The target is a bacterial GIY-YIG nuclease family protein.

Target sequence: MTEHNKTTAWWVYLLRCNDNSLYAGVTTDIQRRVTEHNNSKLGAKYTRARRPVSLAYLEAADNKSSACKREYQIRHLTKAKKEQLVSRYQAA

Starting nanobody, numbered sequentially along the chain: QVQLQESGGGLVQAGGSLRLSCTTSGFTSDIVRLSWFRQAPGEEREFVGAILWILGRTYYADSVKGRFTISRDNAKNTFYLQMNSLKTEDTAVYYCAASSNPRFYYIPGSKYAYWGQGTQVTVSS

No experiment stands behind the structures or binding outcomes described here; all are predictions.

The first step changes binder Leu55 to Ile, in CDR2, and predicted affinity decreases. In the parent, this leucine rests against the target's own Leu55 and Tyr89, whereas the variant cannot be placed reliably on the target. The two side chains match in size and hydrophobicity, so shape is the likely issue: isoleucine branches closer to the backbone. The starting design remains the parent.

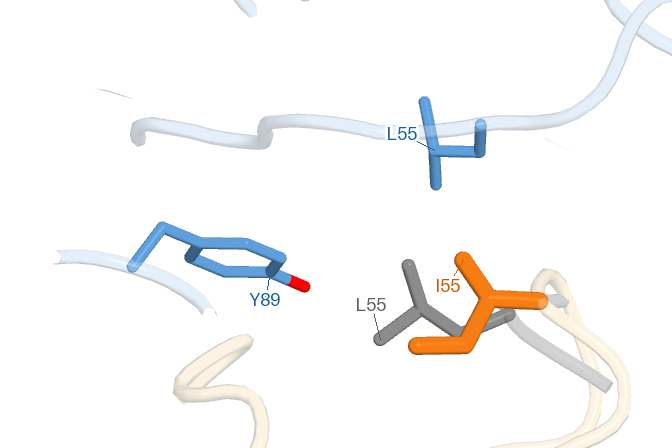
Binder Leu55 to Ile beside target Leu55 and Tyr89, with the old side chain gray, the new one orange and target residues blue. In every panel, a dashed line is a polar contact in that particular model; a bond that most other predictions lack is treated as absent in the text.

Pairing Asp30 to Lys in CDR1 with Pro102 to Phe in CDR3 is predicted to impair binding severely. Asp30 only grazes target Ala9 and Trp11, while Pro102 nestles against target Trp11 and Leu58 and makes a backbone hydrogen bond to target Tyr89. The variant has no dependable binding mode. A bulky phenyl group may not fit where the compact proline sits, but the charge reversal could also contribute.

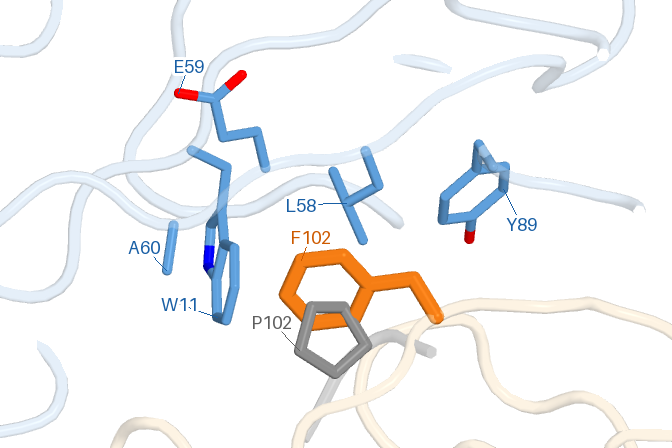
Binder Pro102 to Phe among target Trp11, Leu58, Glu59, Ala60 and Tyr89.

With Trp53 to Tyr in CDR2 and Phe104 to Arg in CDR3, predicted affinity decreases sharply. The parent's Trp53 lies against target Gln31 and hydrogen bonds to it, and Phe104 leans on target Tyr89 and Gln90. Both aromatic contacts are altered at once, and without a trustworthy model of the variant their shares cannot be separated.

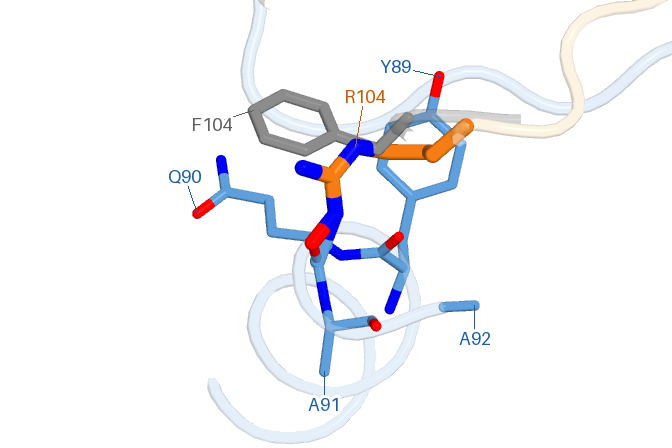
Binder Phe104 to Arg near target Tyr89, Gln90, Ala91 and Ala92.

The next step combines Trp53 to Tyr with Phe104 to Leu in the binder, and is predicted to destabilize the complex greatly. No convincing arrangement emerges. Leucine preserves hydrophobic character opposite target Tyr89 and Gln90, though without the flat ring, and that appears insufficient when tyrosine occupies binder position 53.

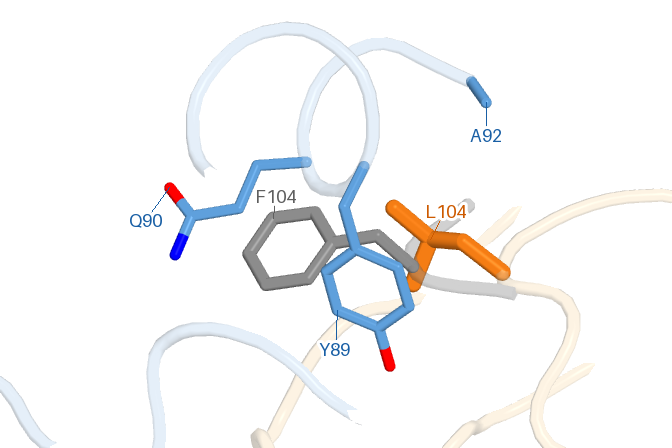
Binder Phe104 to Leu near target Tyr89, Gln90 and Ala92.

On its own, binder Phe104 to Arg is predicted to weaken binding drastically. The nanobody's placement becomes uncertain even with Trp53 intact, so this substitution is enough to cause a large loss. A flexible, charged side chain is presumably a poor replacement for a phenyl ring against the helical target residues Tyr89 and Gln90.

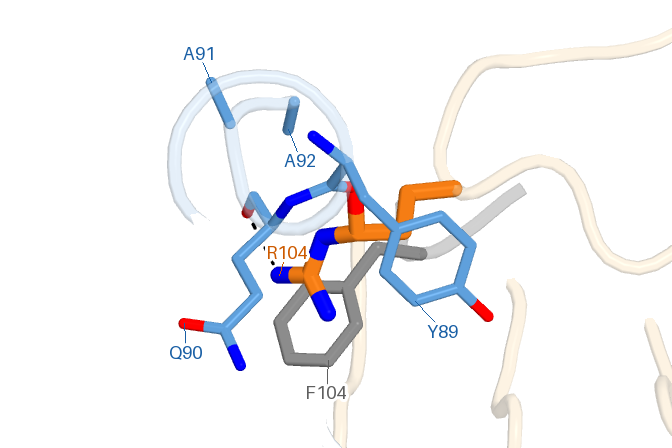
Binder Phe104 to Arg with target Tyr89, Gln90, Ala91 and Ala92.

Changing binder Leu55 to Asn is predicted to diminish binding greatly. It puts a polar amide where leucine met target Leu55 and Tyr89, and the new contacts cannot be assigned. Burying an amide without hydrogen-bonding partners is costly, which may explain why asparagine fares worse than the nonpolar isoleucine.

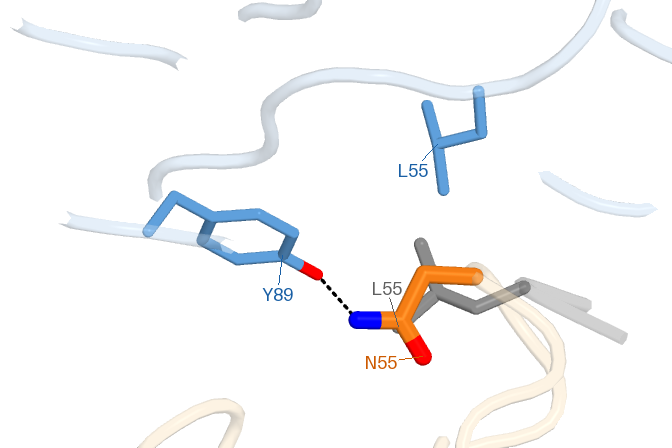
Binder Leu55 to Asn beside target Leu55 and Tyr89.

Predicted affinity decreases steeply with binder Trp53 to Gln. Tryptophan offers target Gln31 both a hydrogen bond and a broad surface. Glutamine could in principle supply the bond, yet the variant finds no well-defined position, suggesting that the rigid ring system matters.

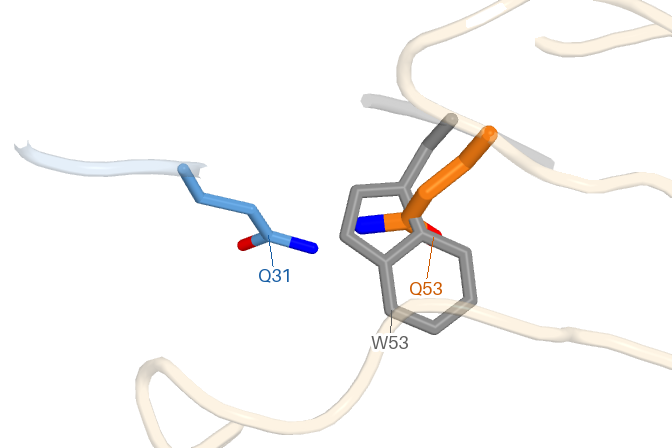
Binder Trp53 to Gln opposite target Gln31.

Another substitution at this site, Trp53 to His, is predicted to impair binding heavily. Histidine is aromatic and carries a ring NH, but it yields no credible model of the complex. Its smaller ring probably cannot match the reach and coverage of tryptophan over target Gln31.

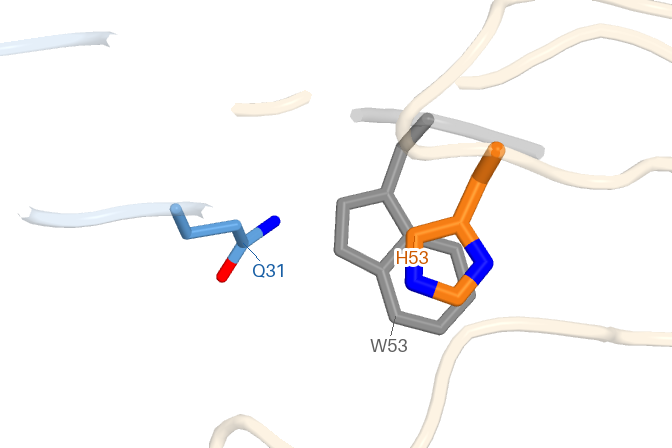
Binder Trp53 to His opposite target Gln31.

Binder Trp53 to Ser is predicted to destabilize the complex severely. Only a short, hydroxyl-bearing side chain remains where the indole met target Gln31, and the bound geometry is unresolved. Glutamine, histidine and serine can all form hydrogen bonds, so together they imply that this position also needs tryptophan's size and shape.

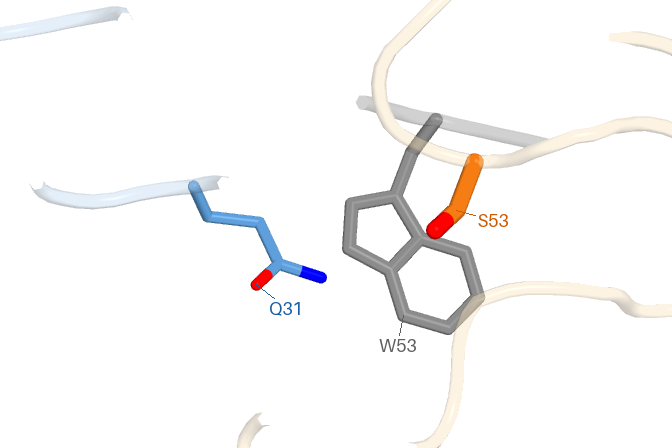
Binder Trp53 to Ser opposite target Gln31.

In CDR3, Arg103 to Asn is predicted to weaken binding greatly. The arginine makes only glancing contact with target Tyr89 and Ala92, yet the variant cannot be positioned with confidence. Those contacts do not explain so large an effect; a role in loop shape or charge balance is possible.

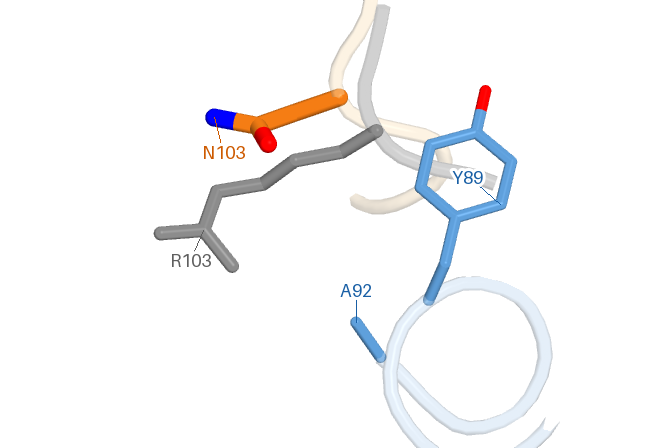
Binder Arg103 to Asn near target Tyr89 and Ala92.

When Val32 to Lys in CDR1 accompanies Arg103 to Gln, predicted affinity decreases sharply. Val32 sits against target Trp11, and Arg103 lies at the edge of the interface, near target Tyr89 and Ala92. With no reliable structure for the variant, the cause could be a charge intruding on a nonpolar contact, the loss of arginine, or both.

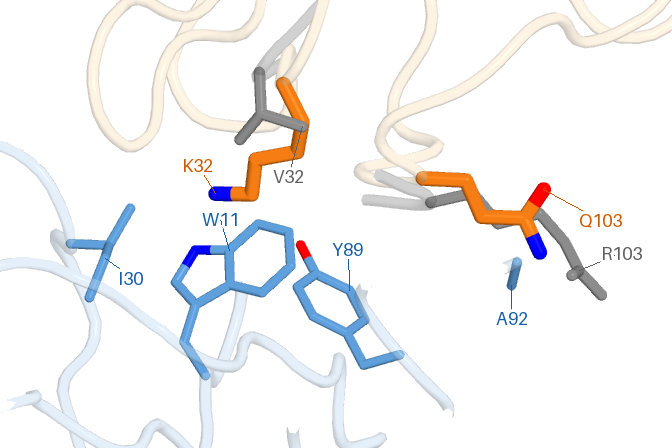
Binder Val32 to Lys and Arg103 to Gln, overlaid on the parent's pose, with target Trp11, Ile30, Tyr89 and Ala92.

Together, binder Asp30 to Phe and Pro102 to Glu are predicted to diminish binding drastically. Position 30 is peripheral in the parent, whereas glutamate at 102 would bring a charge to the nonpolar target residues Trp11 and Leu58. The variant's own contacts are uncertain. Both pairs that remove Pro102 fare badly, which points to the proline, but both also remove Asp30. The parent is still the starting design.

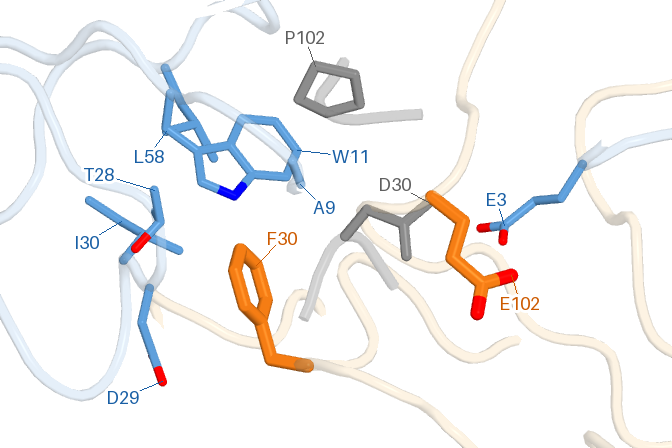
Binder Asp30 to Phe and Pro102 to Glu, overlaid on the parent's pose, with target residues including Ala9, Trp11 and Leu58.

The CDR3 substitution Tyr105 to Gly leaves predicted affinity essentially unchanged. Tyrosine covers target Gln90, Ala91 and Ala92, while glycine makes no lasting contact. The nanobody shifts, its Phe104 gains contact with target Ala92, and its Ser29 loses a hydrogen bond to the backbone of target Thr28. Gains and losses may roughly cancel, and the parent keeps its tyrosine.

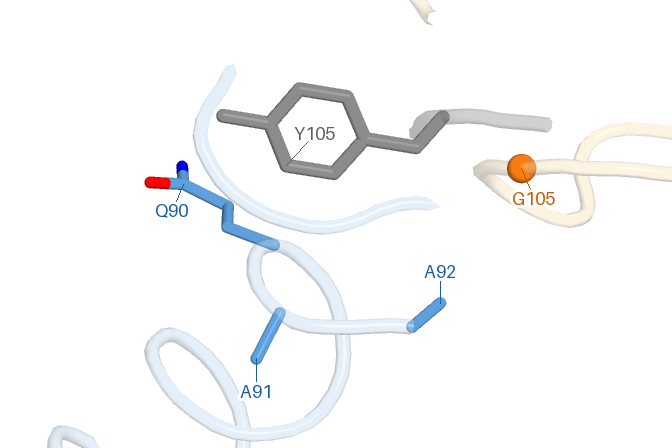
Binder Tyr105 to Gly beside target Gln90, Ala91 and Ala92.

In CDR2, Ile54 to Leu is predicted to strengthen binding. Isoleucine touches target Ile30, Gln31 and Leu55. Leucine keeps Ile30 and Gln31 but gives up target Leu55, while the neighboring binder Leu55 gains contact with target Ala56. Moving the branch point outward may let the loop settle more comfortably. This variant becomes the parent.

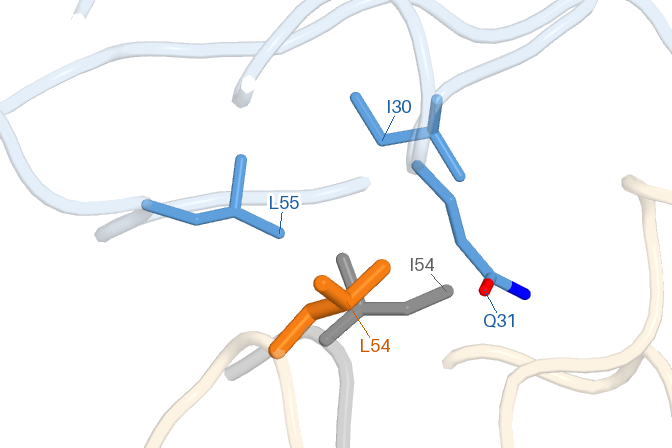
Binder Ile54 to Leu beside target Ile30, Gln31 and Leu55.

On this new parent, Tyr106 to Pro in CDR3 is predicted to impair binding. Neither residue engages the target steadily, but the adjacent Tyr105 loses its contact with target Ala91. Proline restricts the backbone and may thereby hold its neighbor less favorably. The parent is retained.

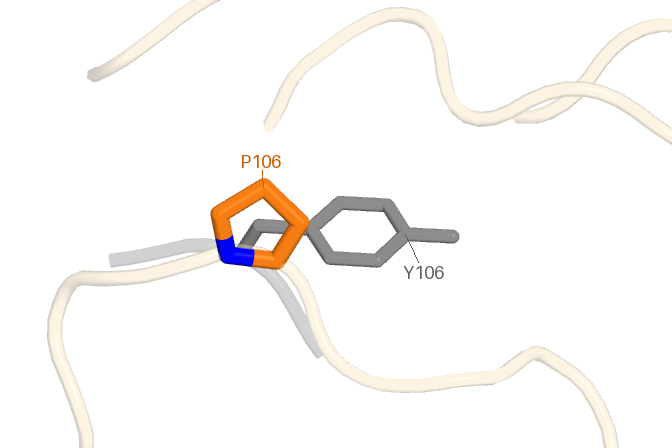
Binder Tyr106 to Pro, with no target residue close enough to be drawn.

Making binder Tyr105 to Gly and Tyr106 to Pro together is predicted to stabilize the complex. In the parent, Tyr105 hydrogen bonds to the backbone of target Gln90 and lies against Ala91 and Ala92. Afterward the nanobody sits differently, Gly105 just brushes target Ala92, and position 106 still has no persistent contact.

Direct contacts do not account for the gain. Glycine alone is neutral, albeit on the earlier parent, and proline alone is unfavorable, so the two seem to cooperate: flexible glycine may accommodate a bend that proline imposes. Both substitutions are carried forward.

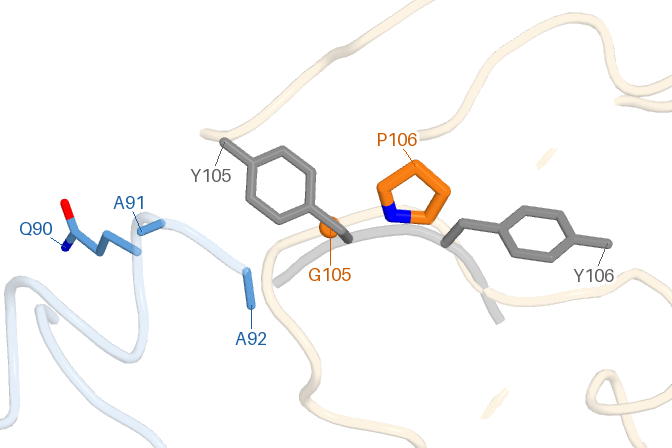
Binder Tyr105 to Gly and Tyr106 to Pro near target Gln90, Ala91 and Ala92.

With Gly109 to Glu, also in CDR3, predicted affinity increases. Neither residue holds a steady contact with the target, so the interface offers no direct explanation. A less flexible loop or a longer-range electrostatic effect could be responsible. The substitution is kept.

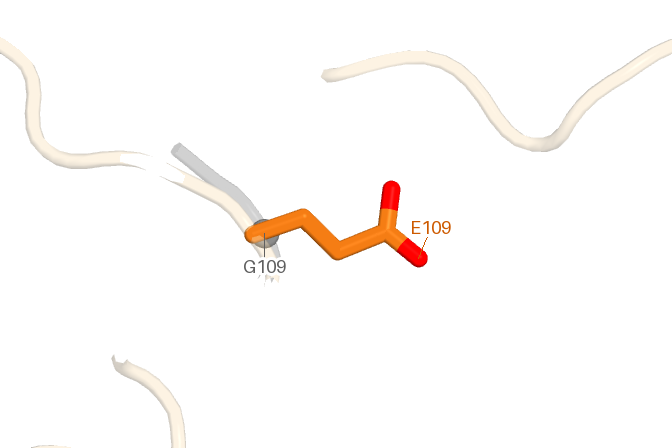
Binder Gly109 to Glu, with no target residue close enough to be drawn.

The best design of the series carries Ile54 to Leu, Tyr105 to Gly, Tyr106 to Pro and Gly109 to Glu. It is predicted to bind far more strongly than the starting nanobody, and its interface is modelled with confidence.

Final sequence: QVQLQESGGGLVQAGGSLRLSCTTSGFTSDIVRLSWFRQAPGEEREFVGAILWLLGRTYYADSVKGRFTISRDNAKNTFYLQMNSLKTEDTAVYYCAASSNPRFGPIPESKYAYWGQGTQVTVSS

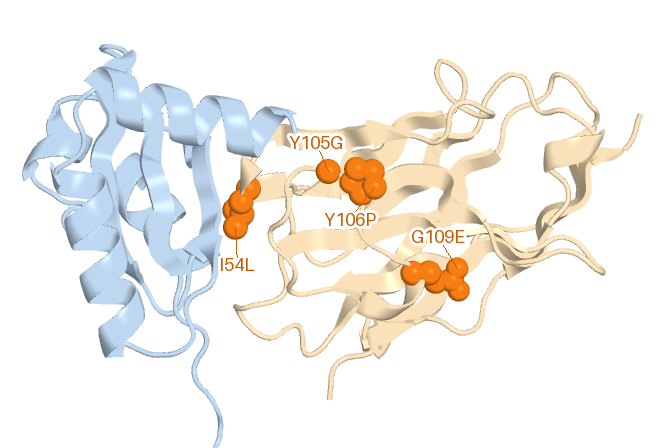
The whole final complex, with the target pale blue, the binder pale orange and side chains that differ from the start as orange spheres.

For this target, the predictions favor closely fitted, largely nonpolar contacts from CDR2 and CDR3. In CDR2, they prefer tryptophan at 53, hydrogen bonded to target Gln31, leucine at 54 against target Ile30 and Gln31, and leucine at 55 against target Leu55, Ala56 and Tyr89. In CDR3, they favor Phe104 against target Tyr89 and Gln90, Arg103 beside target Ala92, and probably the compact Pro102 on target Trp11 and Leu58, with its backbone hydrogen bond to Tyr89. Binder Ser29, never varied, adds a hydrogen bond to the backbone of target Thr28 and touches Asp29.

Outside this core, the models prefer binder Gly105 and Pro106 as a pair, along with Glu109. They disfavor smaller side chains at 53, isoleucine or a polar amide at 55, asparagine at 103, arginine at 104, and proline at 106 while tyrosine remains at 105.